# Recognition of a Geoglobus ferredoxin-domain protein by a nanobody

The starting design was a 121-residue nanobody modelled against the 4Fe-4S ferredoxin iron-sulfur binding domain protein of Geoglobus acetivorans. Every structure and binding outcome described here came from computation, not experiment.

Target sequence: MTSERYLMVFPELCTGCRECEIACSLKHDGVVGYQKSRIRIIRDVFEGMEIPVVCMQCIDAPCMNSCRVEAIYVDERGAKIIDYERCIGCRRCIVVCPLGANFLNPETGKPIKCDLCGGDPVCAEFCSTGAIRYLSPEEINSEELRLASRNYIKALIEREM

Starting nanobody: QVQLVESGGGLVQAGGSLRLSCAASGYTDGITPVGWFRQAPGKEREGVAAMSVYKGATLYADSVKGRFTISRDKGKNTVYLQMDSLKPEDTATYYCAAHDRDLLLEEFLQWGQGTQVTVSS

A model of the two together, with the target as the first chain:
């Protein structure tokens, strides 16, 4: 099954307030720990930007394709979910992610990534500027949204270079 | 540095209500409390409620949904937790936490000293 809604990131609107990290870690772990957050704000000092890095739920997901124990499955929304009963902690999914959006949970030694919060992403709810939005395909087709998406990819590519 | 002062705790019968408040001082207007946490004896500290600074979005622990309400004043220096339909399992020390934008390396949140809430059966 494929989700009809997508997380979209507009880095030019991000203020670096990190409330999304607070909400994400609290939602998933009941505590605030930035190392437990499945979205992370990365500072790009060359562009003067704050960049939210979060799993984009790739259709042909490198993390899922690289998992030798098939611990990553697709839920009813198209989100790629880690089954921790099957996961052996090899961390290959962290290495292969082209966006750097799979992270290590330091307490378990296992990977963590965005799961869309079951269809109600708290990171988008807590984002006051609209730098993080949960959008349908109809909403994505606007020219402004396409331009913002392109700028996000450019910023991530330049961060890695 | 920030100083967070919780108040409003006390002893209350099951089914009763309390309102906690948390005031931040020692900072400019850019620092505000963002949530409430609690710790019962022998247990780990857990998140209770959080509220976004500007948008007013809220997040609650499942154990308190529908019973607790987080809010803040217009100055954003005081956050409140209205606790209704209290149960004995809500007994804990309640802590306020605030986000510090200067990004402390090991701690993102500044904590208050806590206020005791005891709910008798």
């Amino acid at each position: 099954m494929t989700s009809e809604r997508y997380l979209m990131v507009f880095p030019e609107l991000c203020t670096g307030c990190r409330e999304c990290e607070i909400a994400c870690s609290l939602k998933h772990d009941g505590v605030v720990g930035y190392q437990k957050s499945r979205i992370r704000i990365i500072r790009d000092v060359f562009e003067g930007m704050e960049i939210p890095v979060v799993c984009m739920q790739c259709i042909d997901a490198p993390c899922m394709n690289s998992c030798r124990v098939e611990a990553i499955y697709v839920d009813e929304r198209g989100a790629k979910i880690i089954d921790y009963e099957r996961c052996i902690g090899c961390r290959r999914c962290i290495v292969v992610c082209p966006l750097g959006a799979n992270f290590l949970n330091p307490e378990t030694g296992k990977p963590i990534k965005c799961d869309l919060c079951g269809g109600d992403p708290v990171c988008a709810e807590f984002c006051s500027t609209g730098a993080i939005r949960y959008l349908s395909p109809e909403e994505i087709n606007s020219e402004e949204l396409r331009l913002a998406s392109r700028n996000y990819i450019k910023a991530l590519i330049e961060r890695e270079m | 540095q920030v100083q967070l002062v919780e108040s409003g705790g006390g002893l209350v019968q099951a089914g009763g209500s309390l309102r906690l408040s948390c005031a931040a001082s020692g900072y400019t207007d850019g620092i505000t409390p963002v949530g409430w946490f609690r710790q019962a004896p022998g247990k780990e500290r857990e998140g209770v409620a959080a509220m976004s600074v500007y948008k007013g979005a809220t997040l609650y622990a499942d154990s308190v949904k529908g019973r607790f309400t987080i809010s803040r004043d217009k100055g954003k220096n005081t956050v409140y937790l209205q606790m209704d339909s209290l149960k004995p399992e809500d007994t804990a020390t309640y802590y306020c936490a605030a986000h510090d934008r200067d990004l402390l390396l090991e701690e993102f949140l500044q904590w208050g000293q806590g206020t005791q809430v005891t709910v008798s059966s």

Residues are numbered sequentially along each chain, not by an antibody scheme.

The nanobody sat against target helices and their adjoining loops. Its second binding loop, CDR2, gathered Ala50, Ser52, Ala57 and Leu59 around target Phe126, while Lys55 hydrogen-bonded to the nearby target backbone. In CDR3, His99, Phe108 and Leu109 rested on target Ile22, Tyr34 and Val32, respectively. The framework also took part: Phe37 lay against target Leu26 and Val32, and Gly47 formed a main-chain hydrogen bond with target Gly30.

## CDR2 and CDR3 against target Phe126 and Tyr34

The first mutant carried S52L and V53P in CDR2, and its modelled complex appeared far less stable than the starting one. Ser52 had touched target Phe126, and the backbone of Val53 had hydrogen-bonded to target Glu19. No reliable pose emerged for the mutant. Proline has no amide hydrogen to donate and leucine needs more room than serine, so either could have been responsible.

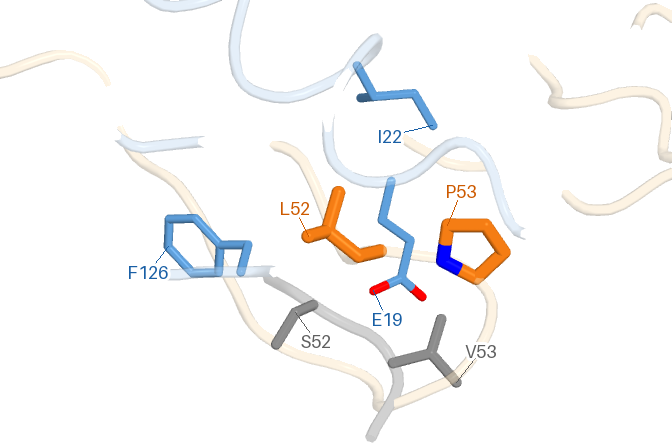
S52L and V53P near target Glu19, Ile22 and Phe126, with old side chains in gray, new ones in orange and target residues in blue. The close-ups each come from a single predicted structure, whose polar contacts are dashed; the description keeps to bonds found in a majority of the models.

As a result of A50G, predicted affinity fell steeply from that of the starting design. Ala50 had set its methyl group against target Phe126, and without it the nanobody could not be placed with confidence. Glycine may have both removed a useful nonpolar contact and loosened the base of CDR2.

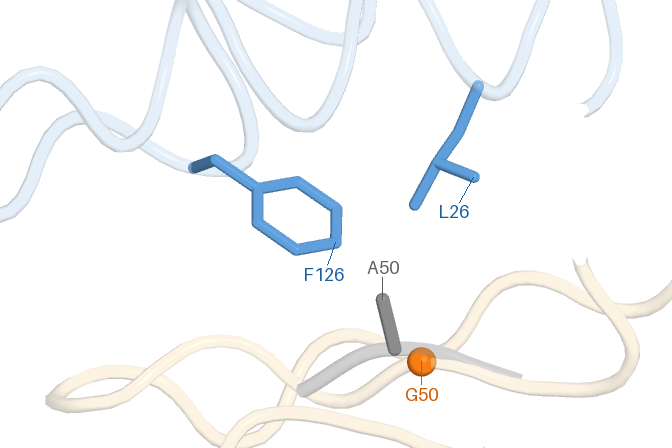
A50G beside target Leu26 and Phe126.

All told, the F108L mutant was predicted to bind more strongly, and it became the best design so far. At this CDR3 position, phenylalanine had leaned on target Tyr34. Leucine kept that contact and also reached target Arg18, Val32 and Gly33, while binder His99 gained contact with target Cys17. The smaller side chain probably settled into this surface more readily than a flat ring.

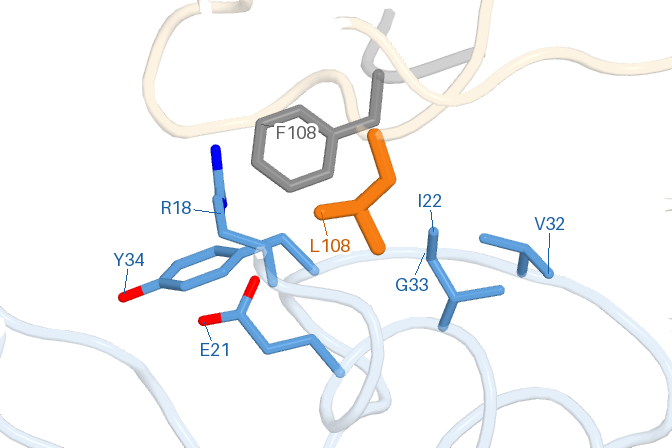
F108L among target Arg18, Glu21, Ile22, Val32, Gly33 and Tyr34.

Carrying S52M, the computed complex appeared far less stable than the F108L design. Methionine still met target Phe126 and added Glu125. However, binder Val53 lost its hydrogen bond and packing with target Glu19, and Lys55 lost its bond to the backbone of target Ala124. The longer side chain seemingly made its contacts by displacing its neighbours.

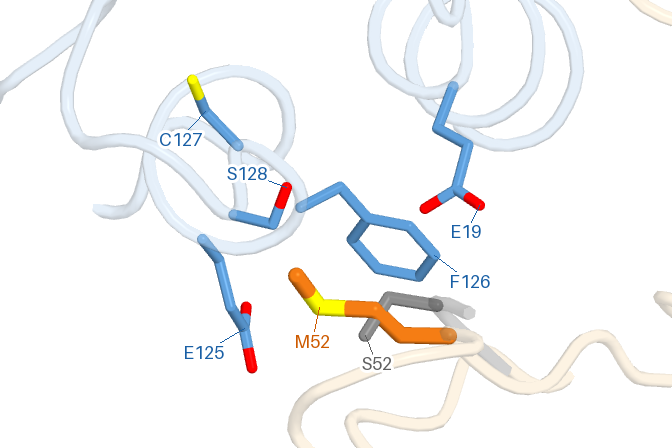
S52M with target Glu19, Glu125, Phe126, Cys127 and Ser128.

With T58G and L105G, much of the predicted affinity was lost. Thr58 in CDR2 had only grazed target Phe126, whereas Leu105 in CDR3 had lain against target Tyr34 and hydrogen-bonded through its backbone to Arg18. The mutant had no dependable pose. The glycines may have made the loops too flexible, but their effects could not be separated.

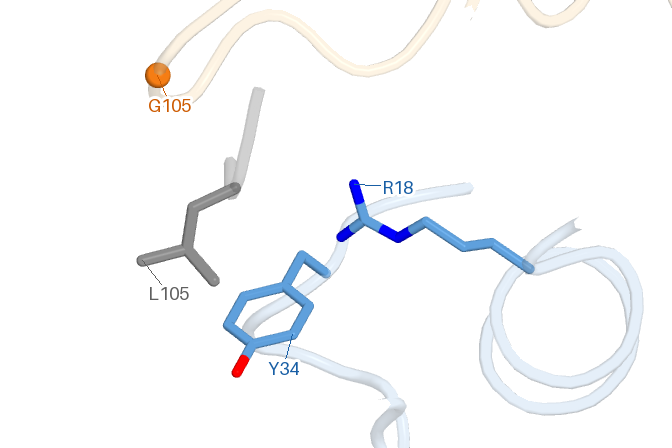
L105G near target Arg18 and Tyr34, with the mutant laid onto the earlier design's pose.

The mutant combining A50S and S52T was expected to bind far more weakly than the best design so far. Ala50 had lightly brushed target Leu26 and Phe126, and Ser52 had rested on the latter. The new arrangement was uncertain, although an added hydroxyl and a branched side chain might both have fitted poorly beside that ring.

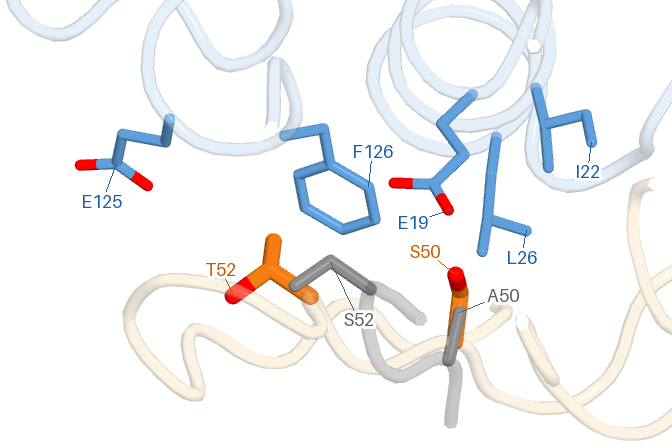
A50S and S52T with target Glu19, Ile22, Leu26, Glu125 and Phe126.

## The loops around target Arg18 and Ile22

Carrying T32H and L105R, the modelled complex appeared more stable, and both mutations were kept alongside F108L. Position 32 in CDR1 made no persistent target contact before or after. Arg105 retained the backbone hydrogen bond to target Arg18 and exchanged packing on Tyr34 for a hydrogen bond to the backbone of target Ile41. Arginine's long reach offered a plausible explanation, though neither mutation was tested alone.

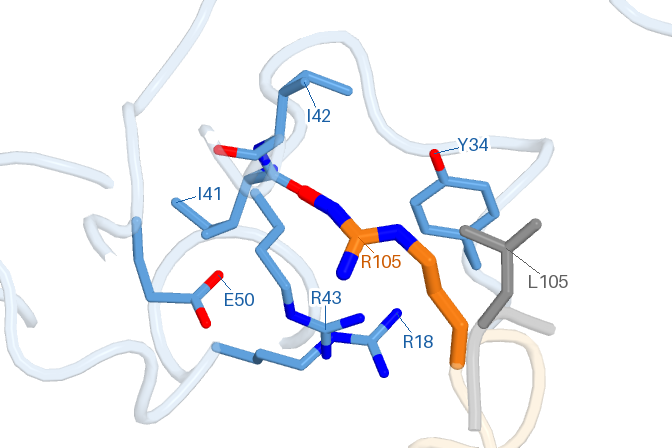
L105R with target Arg18, Tyr34, Ile41, Ile42, Arg43 and Glu50.

As a result of S52T and L108P, predicted affinity dropped sharply. Ser52 had adjoined target Phe126, and Leu108 had nestled among target Arg18, Glu21, Ile22 and Val32 through Tyr34. No convincing pose remained. Proline could have distorted this well-packed stretch of CDR3, but threonine at 52 was also suspect.

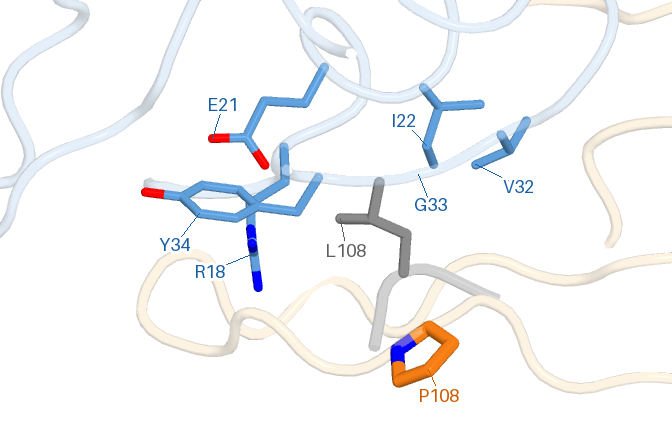
L108P laid onto the earlier design's pose, among target Arg18, Glu21, Ile22, Val32, Gly33 and Tyr34.

Overall, the R105N mutant was predicted to bind about as well as the best design so far, which kept Arg105. The shorter asparagine lost the hydrogen bonds to target Arg18 and Ile41 and merely skimmed Arg18, while binder Leu109 left target Ile22. Those bonds therefore seemed dispensable, which weakened the case that the Ile41 bond explained the earlier gain.

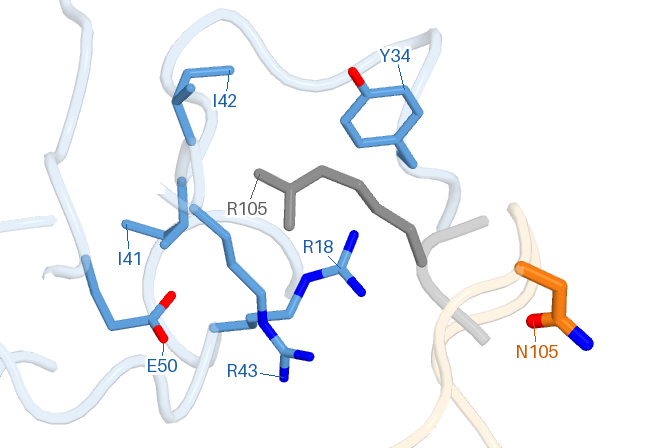
R105N with target Arg18, Tyr34, Ile41, Ile42, Arg43 and Glu50.

With S52I and R105Q, the computed complex appeared much less stable. No trustworthy pose showed what became of Ser52's contact with target Phe126 or Arg105's bonds to target Arg18 and Ile41. Since position 105 had tolerated a similar amide, the bulky, branched isoleucine was the likelier cause.

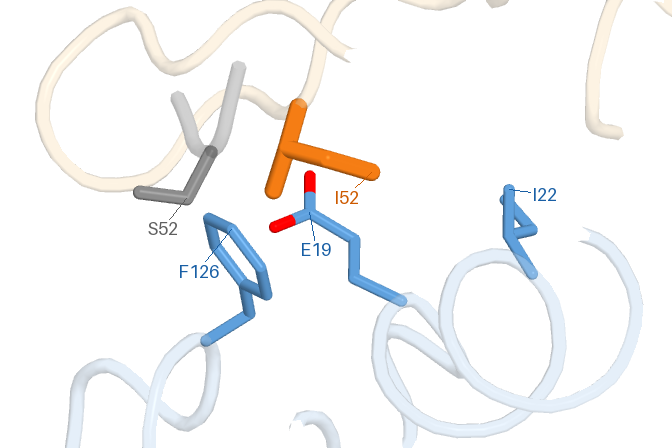
S52I near target Glu19, Ile22 and Phe126.

Following H99Y in CDR3, predicted affinity declined. Tyrosine lay against target Cys17 and Ile22 as histidine had, but lacked its hydrogen bond to the Cys17 backbone. Binder Leu108 also lost contact with target Glu21. Histidine's ring nitrogen presumably offered a bonding geometry that the more distant tyrosine hydroxyl could not reproduce.

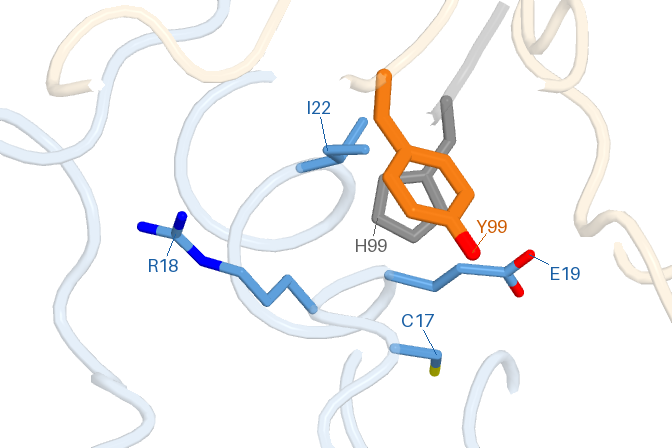
H99Y beside target Cys17, Arg18, Glu19 and Ile22.

## The surface between target Glu19 and Ser128

All told, the mutant with P33L and S52N was predicted to bind more strongly, and it became the best design so far. Pro33 in CDR1 had made no lasting contact, whereas leucine spanned target Glu19, Ile22 and Phe126. Asn52 preserved the packing on Phe126 and added hydrogen bonds to its backbone and to target Ser128.

Elsewhere, binder His32 bonded to target Ser128, Phe37 gained contact with target Leu26, and Lys65 approached the like-charged target Lys27. Binder Val53 left target Glu19, and Arg101 lost a bond to the backbone of target Thr15. Fuller nonpolar packing and a well-placed amide probably outweighed the losses, though their shares were unknown.

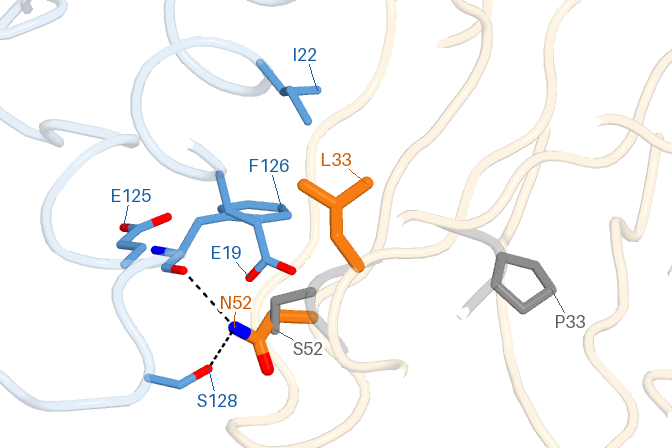
P33L and S52N with target Glu19, Ile22, Glu125, Phe126 and Ser128.

Carrying Y54F in CDR2, the modelled complex appeared about as stable as the best design so far, and Tyr54 stayed. Both rings rested against target Ser128, suggesting that the tyrosine hydroxyl contributed little.

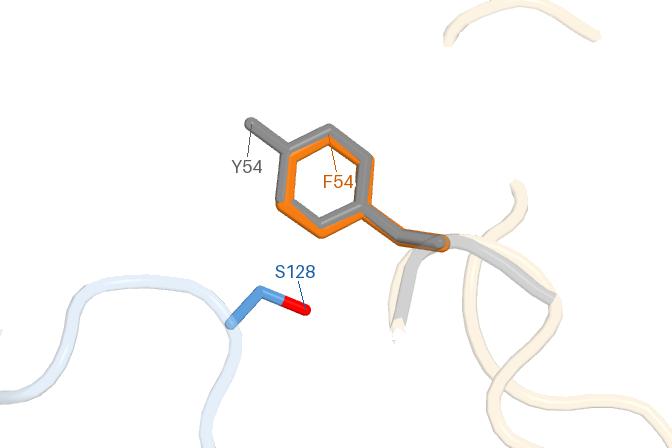
Y54F beside target Ser128.

As a result of L33W and A57P, a large part of the predicted affinity was lost. Leu33 had fitted against target Glu19, Ile22 and Phe126, and Ala57 against target Glu125 and Phe126. The mutant could not be positioned reliably. Tryptophan may have overfilled the space, proline may have bent CDR2, or both.

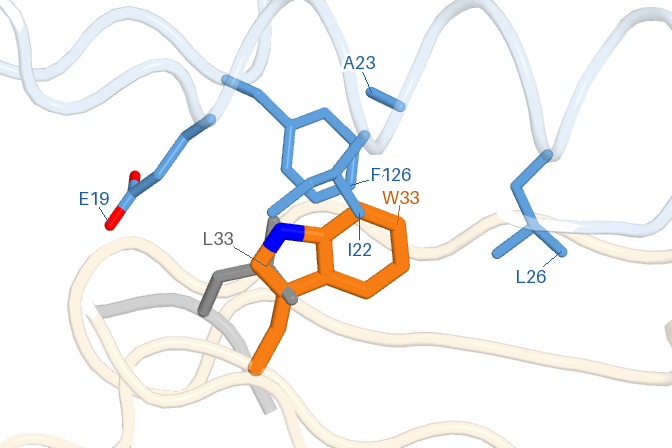
L33W among target Glu19, Ile22, Ala23, Leu26 and Phe126.

The mutant pairing N52V with R101L was expected to bind far more weakly. Val52 still touched target Phe126 but lacked asparagine's hydrogen bonds. In CDR3, Leu101 kept contact with target Cys17 while giving up arginine's hydrogen bond to Thr15 and its packing on Glu19. Binder His32 and His99 lost their bonds to target Ser128 and Glu19, respectively, although Leu108 regained target Arg18. Together, the nonpolar replacements apparently dismantled a polar network.

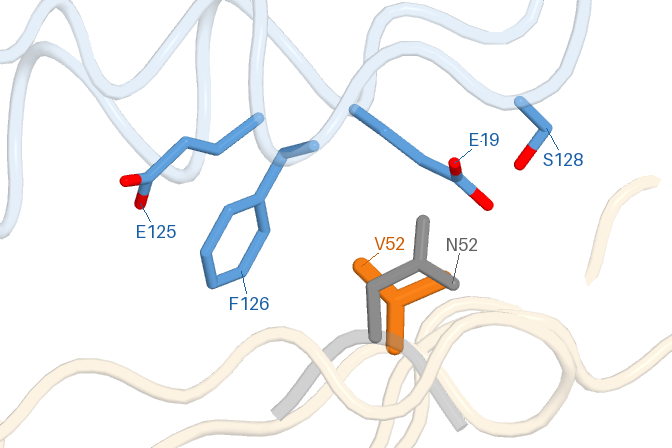
N52V with target Glu19, Glu125, Phe126 and Ser128.

## Packing around target Leu26, Val32 and Phe126

Carrying L59V and L109V, the computed complex appeared far less stable. Val59 kept target Leu26 and Phe126 but traded Ala23 for Lys27 and Val122. Val109 lost target Val32 and scarcely reached Ile22. Binder Tyr54 and Arg101 also lost their packing on target Ser128 and Glu19, respectively. Valine was perhaps too short at one or both sites to keep the nanobody seated as before.

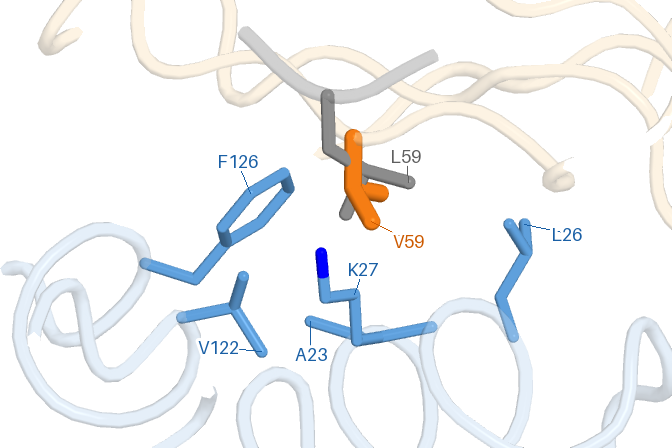
L59V among target Ala23, Leu26, Lys27, Val122 and Phe126.

With L109I, predicted affinity was essentially neither gained nor lost, and Leu109 was retained. Isoleucine met target Val32 just as leucine had, so a nonpolar side chain of equal size seemed sufficient despite its different branching.

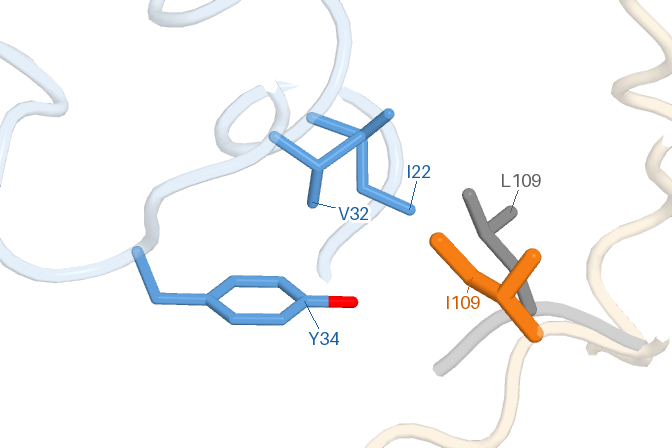
L109I near target Ile22, Val32 and Tyr34.

On balance, the mutant with M51V and N52K was predicted to bind more weakly than the best design so far. Either residue at CDR2 position 51 made only glancing contact with target Phe126. Lys52 kept asparagine's interactions with target Phe126 and Ser128 and added a salt bridge to Glu19. Yet binder His32 lost its bond to target Ser128, Tyr54 its packing there, and Arg101 its bond to target Thr15. Accommodating the long lysine may have cost more than the charge pair returned, though M51V could have contributed.

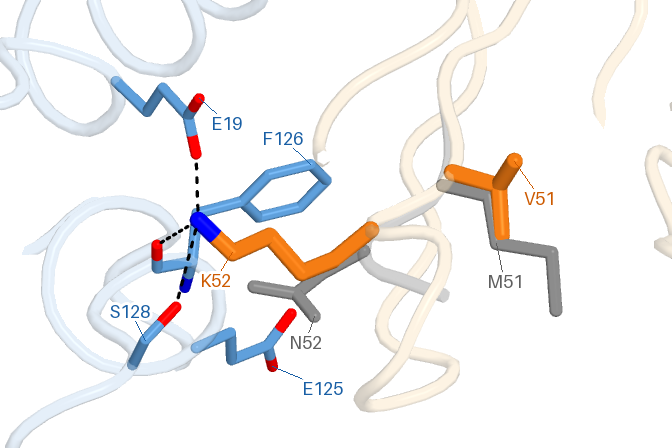
M51V and N52K with target Glu19, Glu125, Phe126 and Ser128.

## The interface as a whole

The best design overall carried T32H, P33L, S52N, L105R and F108L. It was predicted to bind far more strongly than the starting nanobody, with a confidently modelled interface.

Final nanobody: QVQLVESGGGLVQAGGSLRLSCAASGYTDGIHLVGWFRQAPGKEREGVAAMNVYKGATLYADSVKGRFTISRDKGKNTVYLQMDSLKPEDTATYYCAAHDRDLLREELLQWGQGTQVTVSS

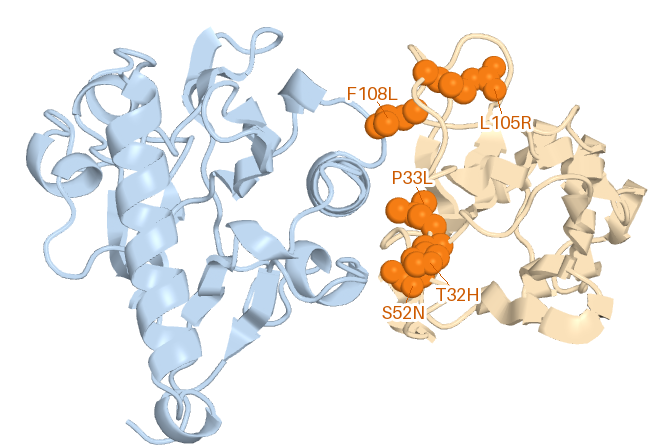
The whole final complex, with the target in pale blue, the nanobody in pale orange and the side chains that differ from the start as orange spheres.

The predictions favored closely fitted nonpolar side chains around target Phe126: leucine at binder positions 33 and 59, and alanine at 50 and 57. Over target Val32 and Tyr34, they preferred leucine to phenylalanine at 108 and accepted leucine or isoleucine at 109. Framework Phe37 and Gly47 supported this surface but were never varied.

Beside that packing, they favored hydrogen-bonding groups of suitable reach. Asn52 and His32 met target Ser128, Lys55 held the neighbouring target backbone, and His99 and Arg101 engaged target Thr15, Cys17 and Glu19. Position 54 accepted either aromatic residue tried, and 105 accepted arginine or asparagine.

The clearest things to avoid, from single mutations, were glycine at 50, methionine at 52 and tyrosine at 99. Paired mutations argued less directly against other long, nonpolar or beta-branched residues at 52, new prolines or glycines in the contacting loops, tryptophan at 33, and shortening the leucines at 59 and 109. Added contacts alone did not ensure stronger predicted binding, and had to be weighed against what the neighbouring residues lost.